# Minibinder variants against a Fur family transcriptional regulator

The target is a Fur family transcriptional regulator from Mycobacterium interjectum.

Target sequence: MPSVARYAERLRSADLRVTRPRIAVLHSVHLNPHADTETIIEAVRACLPDVSRQAVYDILHALTDVGLLRRVQPPGSVARYETRVGDNHHHMVCRSCGAIADVDCAVGASPCLT

Starting binder: PPFEFKKEPYEGKNPDYDVYSMTLGGKDILIFGKGLTLERLLEMADEIEEKLKLLAPKEAKEMAREMKKEVKKRLQ

This is the structural model for those sequences.
């Protein structure tokens, strides 16, 4: 799969060993932007039933720490993850239903800078 | 319920985060992130309206208009 090779290369470029659970987490987040941890766990375990919930939590933290994922937590809500990294975009969320959207910063006269 | 707009405190692990909320007609929308100011909300107003069409389609035009009006008022 071209996607598997791309995930493996991203892991190597961040000096992480390539493992099936790490690839599965990256893939799951890529397919489900802004997914919460429970959704990601379900997606990973559907393909890799032997991977523990704690392993997925640890992978999410490690991938976030090295900059391969971005963690987004709306106030009063659960953490969500996205593979879109490298810019300072913002988020909008409907607190009534939990729907979330990206808000890009590079518009108008003053782009959002980090 | 009439339009309300306010800056809310953020008590999470991201101390640089700013949070604004907008409510209209039972819809409660947050905009949040690093470095959000009233000036930035105006600069992003067209993008915010486009995302409001996704999140609160019935309220989107009025919310965007009222947000701009209230933000301009607060910047005076």
């Amino acid at each position: 799969m071209p996607s598997v090779a791309r995930y493996a290369e991203r892991l190597r470029s961040a000096d992480l060993r390539v493992t099936r659970p790490r690839i599965a987490v990256l893939h799951s987040v890529h397919l489900n932007p802004h997914a919460d941890t429970e959704t990601i766990i379900e997606a990973v375990r559907a393909c890799l039933p032997d991977v523990s919930r704690q392993a997925v939590y640890d992978i999410l933290h490690a991938l976030t720490d090295v900059g391969l994922l971005r963690r987004v937590q709306p106030p009063g809500s659960v953490a969500r993850y996205e593979t879109r990294v490298g810019d300072n975009h913002h988020h909008m969320v409907c607190r009534s239903c939990g729907a979330i959207a990206d808000v890009d910063c590079a518009v108008g006269a003053s782009p959002c800078l980090t | 319920p009439p339009f309300e707009f306010k800056k809310e405190p953020y008590e999470g692990k991201n101390p640089d985060y700013d949070v604004y909320s907008m409510t209209l007609g039972g819809k409660d929308i947050l905009i949040f992130g690093k470095g959000l100011t009233l000036e930035r909300l105006l600069e992003m107003a067209d993008e915010i309206e486009e995302k409001l069409k996704l999140l609160a389609p019935k309220e989107a035009k009025e919310m965007a208009r009222e947000m701009k009006k209230e933000v301009k008022k607060r910047l005076q």

All structures and binding effects here are computed, not measured, and may be mistaken.

## L30E + F32Y

Is L30E + F32Y likely to harm binding? Yes, severely. In the binder's third strand, L30 rests against target P75, V93 and R95, and F32 against target V72, P74, H91 and V93. The variant has no reliable bound structure, perhaps because this largely nonpolar surface suits the new polar groups poorly.

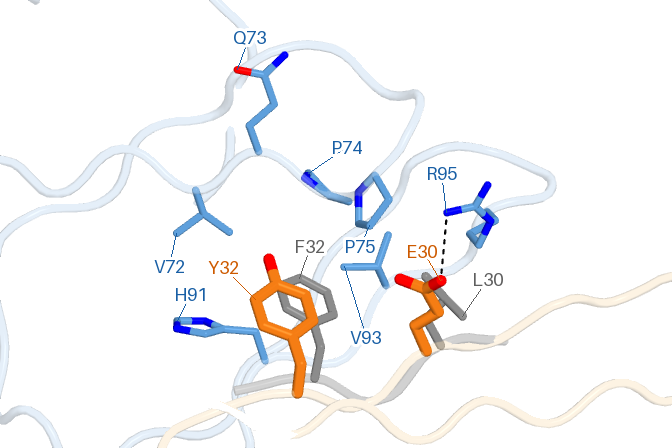
L30E and F32Y near target V72, P75 and V93, with old side chains gray, new ones orange and target residues blue. The close-ups each come from a single predicted structure, whose polar contacts are dashed; the text counts only contacts that most of the models share.

## I29L + K51E + L55I

Does I29L + K51E + L55I help or harm? It harms predicted binding. Binder L29 still touches target C94, but E51 lacks lysine's hydrogen bond to the target D102 backbone, and I55 trades target I100 and A101 for C94. Either loss could matter.

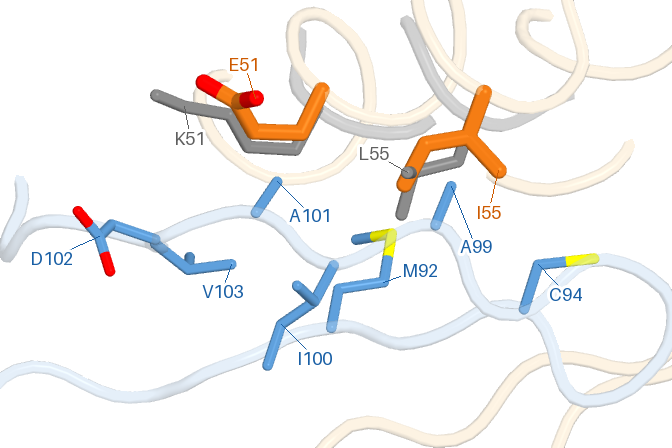
K51E and L55I beside target M92, A101 and D102.

## E8Q + D28V + R40Q

Does E8Q + D28V + R40Q tighten or loosen the modelled complex? It loosens it greatly. Binder E8 and D28 form salt bridges with target R95, which neutral replacements cannot do, while R40 only grazes the target. The variant cannot be placed confidently, so the cause is uncertain.

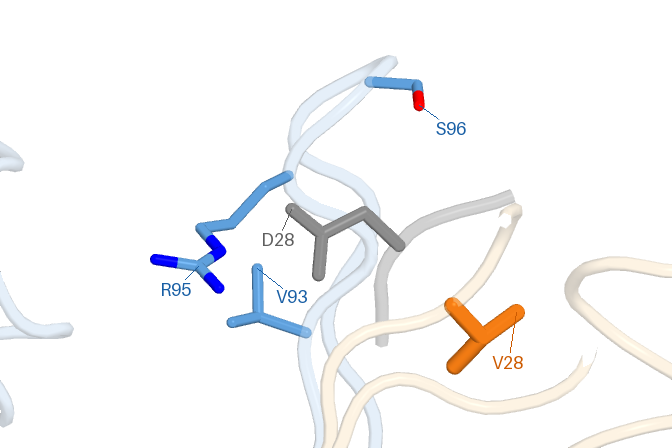
D28V, laid onto the earlier design's pose, near target R95 and S96.

## L30F + F32Y + L55F

How does L30F + F32Y + L55F affect binding strength? Predicted strength falls sharply. Binder L30 and F32 meet target V93, and L55 lies against target M92. Enlarging all three may crowd the interface, but no dependable structure emerges to show it.

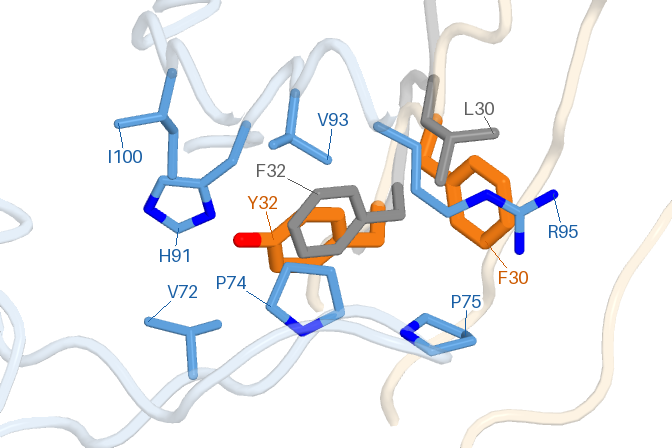
L30F and F32Y around target P74, P75 and V93.

## Y10K + L30I + K51M

Is Y10K + L30I + K51M likely to be harmful? Yes, very. Binder Y10 and L30 both cover target P75, and K51 donates a hydrogen bond to target D102 that methionine cannot supply. Both patches may suffer, although the new contacts are unknown because the variant's placement is uncertain.

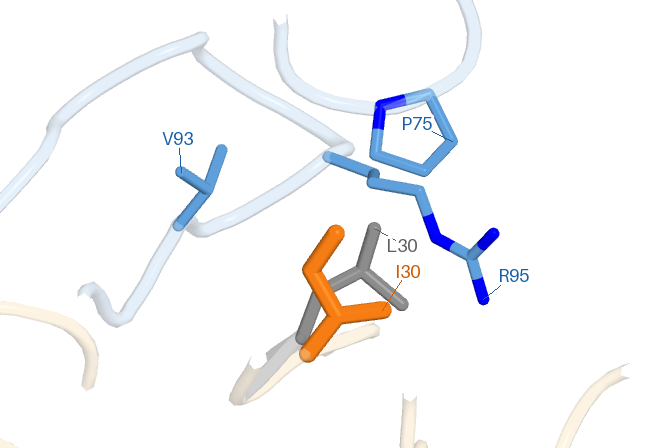
L30I beside target P75, V93 and R95.

## F32Y + M44D

Does F32Y + M44D help binding or harm it? It is predicted to do great harm. Binder Y32 keeps the backbone hydrogen bond to target H91 but loses target V93. Binder M44 lies against target H90 and C105, whereas D44 hydrogen-bonds to H90 and touches V103. Binder Y10 and L30 also leave target P75, suggesting poorer nonpolar packing despite new contacts elsewhere.

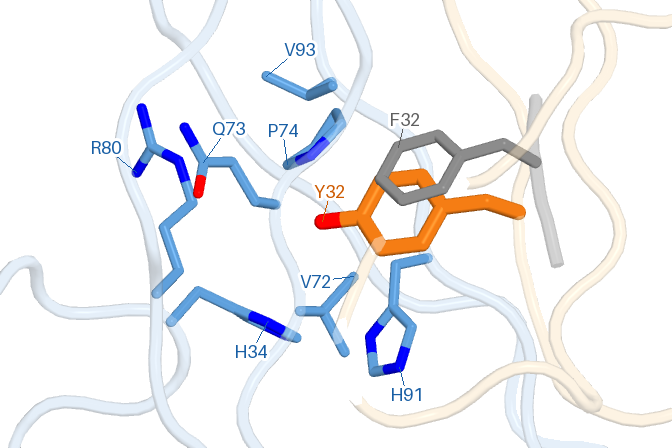
F32Y among target V72, P74, H91 and V93.

## F32V + E47D

Does F32V + E47D make the modelled complex tighter or looser? Much looser. Binder F32 spans target V72, P74, H91 and V93, while E47 reaches target V103. The smaller replacements may fall short, though there is no trustworthy structure to check.

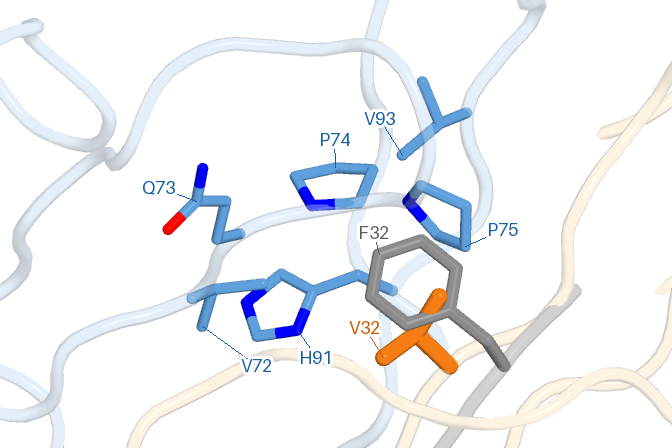
F32V near target V72, P74 and H91.

## D28S + F32M

What does D28S + F32M do to binding strength? Predicted strength increases, making this the best design so far, and both changes carry forward. Binder S28 gives up the salt bridge to target R95 but keeps the backbone pairing. Flexible, nonpolar M32 retains target V72, P74 and H91 while losing V93. These contacts do not explain the gain.

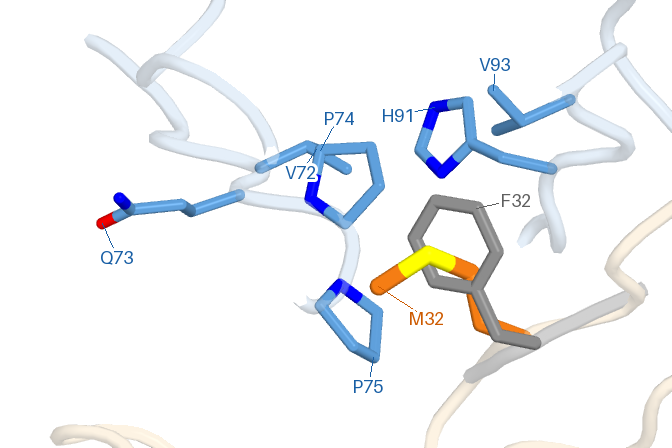
F32M beside target V72, P74 and H91.

## L30A + K34H

Is L30A + K34H likely to hurt binding? Yes, badly. Binder A30 and H34 preserve backbone hydrogen bonds to target V93 and N88, respectively, but alanine loses leucine's packing against target P75 and R95. Backbone pairing apparently needs side-chain support, although K34H may contribute.

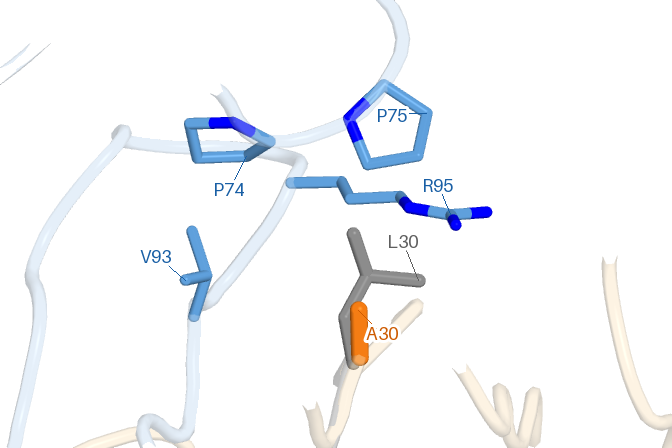
L30A near target P75, V93 and R95.

## Y17P + M32Y + E47S

Does Y17P + M32Y + E47S help or harm? It greatly harms predicted binding. Beforehand, binder Y17 hydrogen-bonds to target R70, M32 meets target V72, P74 and H91, and E47 touches target V103 and V107. Afterward, no convincing complex emerges. Proline might distort the binder's second strand, but no change is isolated.

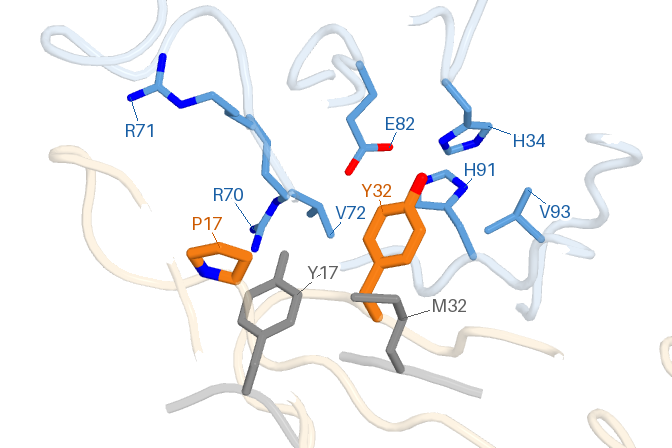
Y17P and M32Y around target R70, V72 and H91.

## G33K + E43D

Does G33K + E43D tighten or loosen the computed complex? It loosens it substantially. Binder G33 only brushes target H90, whereas K33 presses against it and hydrogen-bonds to the target N88 backbone. However, binder M32, L36 and E47 lose packing with target H91, H90 and V103, respectively, so the added bulk may displace neighbors. Binder position 43 has little contact either way.

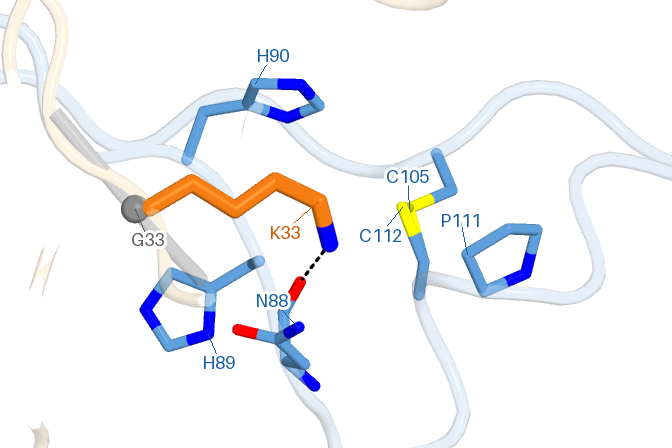
G33K beside target N88 and H90.

## L36V + E43D

What impact does L36V + E43D have? Predicted binding strength is about the same, and neither change is kept. Binder V36 touches target H90 as leucine does, and D43 loses only marginal contacts. This apparent tolerance of E43D points to G33K as the previous variant's problem.

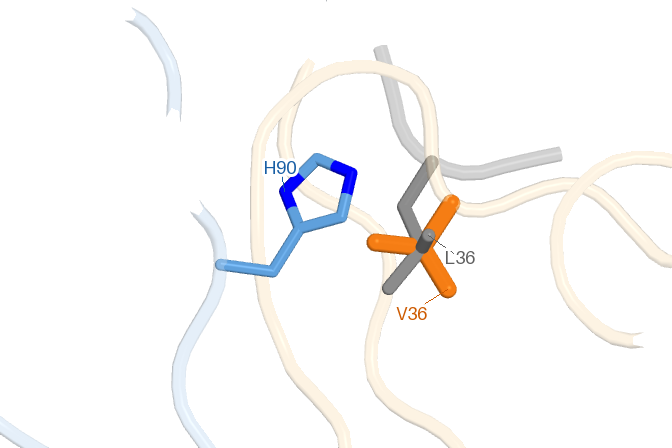
L36V next to target H90.

## L30Y + L55F

Is L30Y + L55F likely to harm binding? No, it is likely beneficial, and both changes join the best design so far. Binder Y30 keeps leucine's contacts, adding packing against target V93 and a hydrogen bond to target R95. Binder F55 extends coverage from target M92, A99 and A101 to C94 and I100. The rings plausibly fill these surfaces better, and the earlier loss with L55F may reflect its accompanying changes.

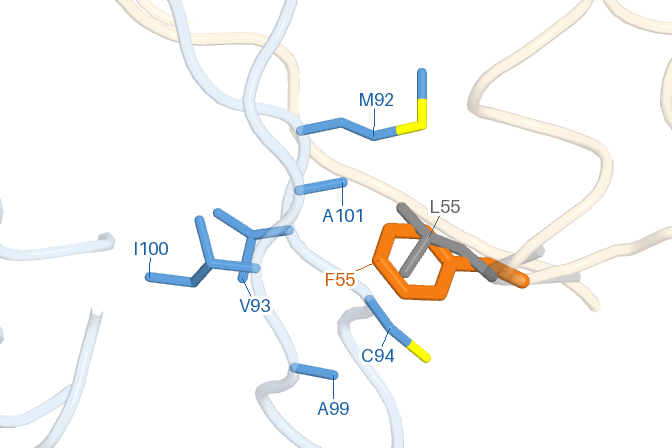
L55F among target M92, C94, A99, I100 and A101.

## N14D + S28K

Does N14D + S28K help or harm? The predicted harm is large. Binder D14 loses asparagine's hydrogen bonds to the target backbone at R71 and Q73, and Y10 leaves target Q73 and P75. Binder K28 keeps backbone pairing with target R95 but lacks serine's additional hydrogen bond, and its positive charge may repel that arginine.

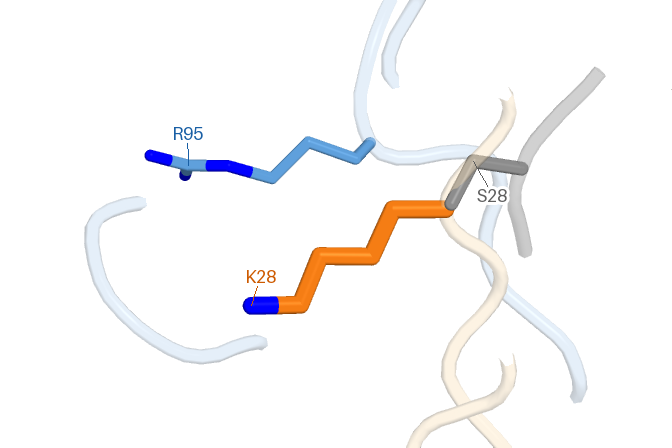
S28K beside target R95.

## K34L + K51Q

Does K34L + K51Q tighten or loosen the modelled complex? It loosens it. Binder L34 and Q51 retain hydrogen bonds to target N88 and D102, respectively, and Q51 adds packing, so local contacts offer no explanation. Farther away, binder K13 loses target R71 and Q73 while its neighbors gain contacts.

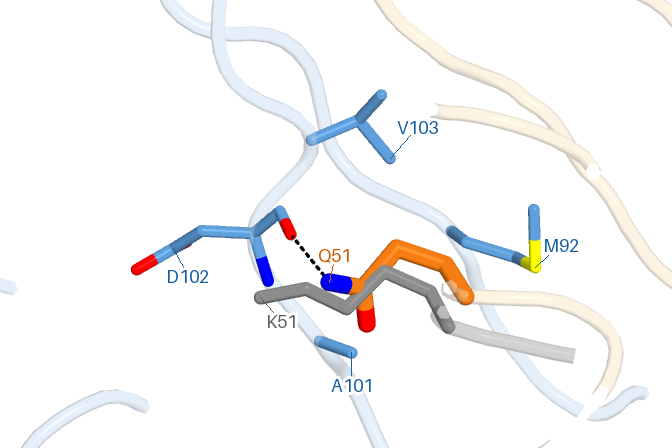
K51Q near target M92, D102 and V103.

## N14D + Y17E + R40E

How does N14D + Y17E + R40E affect binding strength? Predicted strength increases, and all three changes are kept. Binder D14 exchanges hydrogen bonds to the target backbone for a salt bridge with target R71. Binder E17 turns a glancing contact with target R70 into another salt bridge, while E40 remains peripheral. Charge matching plausibly helps, but N14D also appears in a much poorer variant, so its value may depend on context.

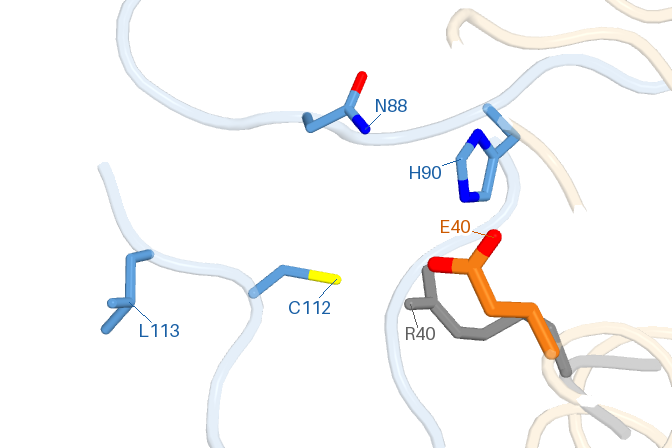
R40E near target N88, H90 and C112.

## The resulting design

The best design overall carries N14D + Y17E + D28S + L30Y + F32M + R40E + L55F and is predicted to bind far better than the starting binder.

Final sequence: PPFEFKKEPYEGKDPDEDVYSMTLGGKSIYIMGKGLTLEELLEMADEIEEKLKLFAPKEAKEMAREMKKEVKKRLQ

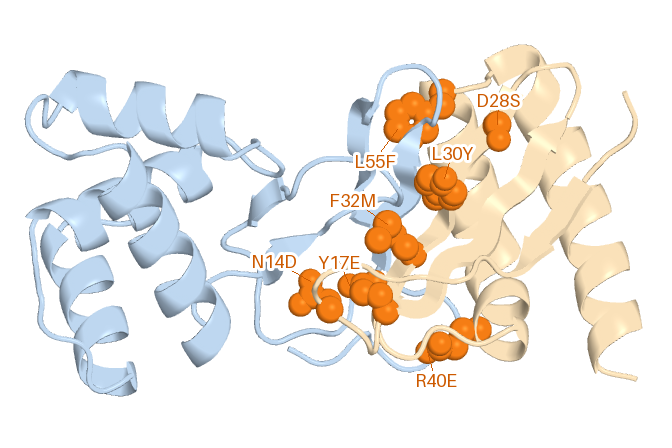
The whole final complex, with the target pale blue, the binder pale orange and changed side chains as orange spheres.

## What this target wants from a binder

The predictions favor a binder strand whose positions 28, 30 and 32 pair with the target backbone at R95, V93 and H91. The preferred side chains are small and polar at 28, large and able to hydrogen-bond at 30, and flexible and nonpolar at 32. Binder Y10 and V19 help cover target P75.

They also favor nonpolar packing around target M92, supplied by binder I29, I31, I48, L52 and F55, with K51 bonding to the target D102 backbone. Acidic residues at binder positions 14 and 17 together complement target R71 and R70.

Changes that accompany predicted losses, and are best avoided, include alanine or glutamate at binder position 30, tyrosine or valine at 32, and lysine at 28 or 33. Every variant combines changes, so these single-position preferences remain inferences.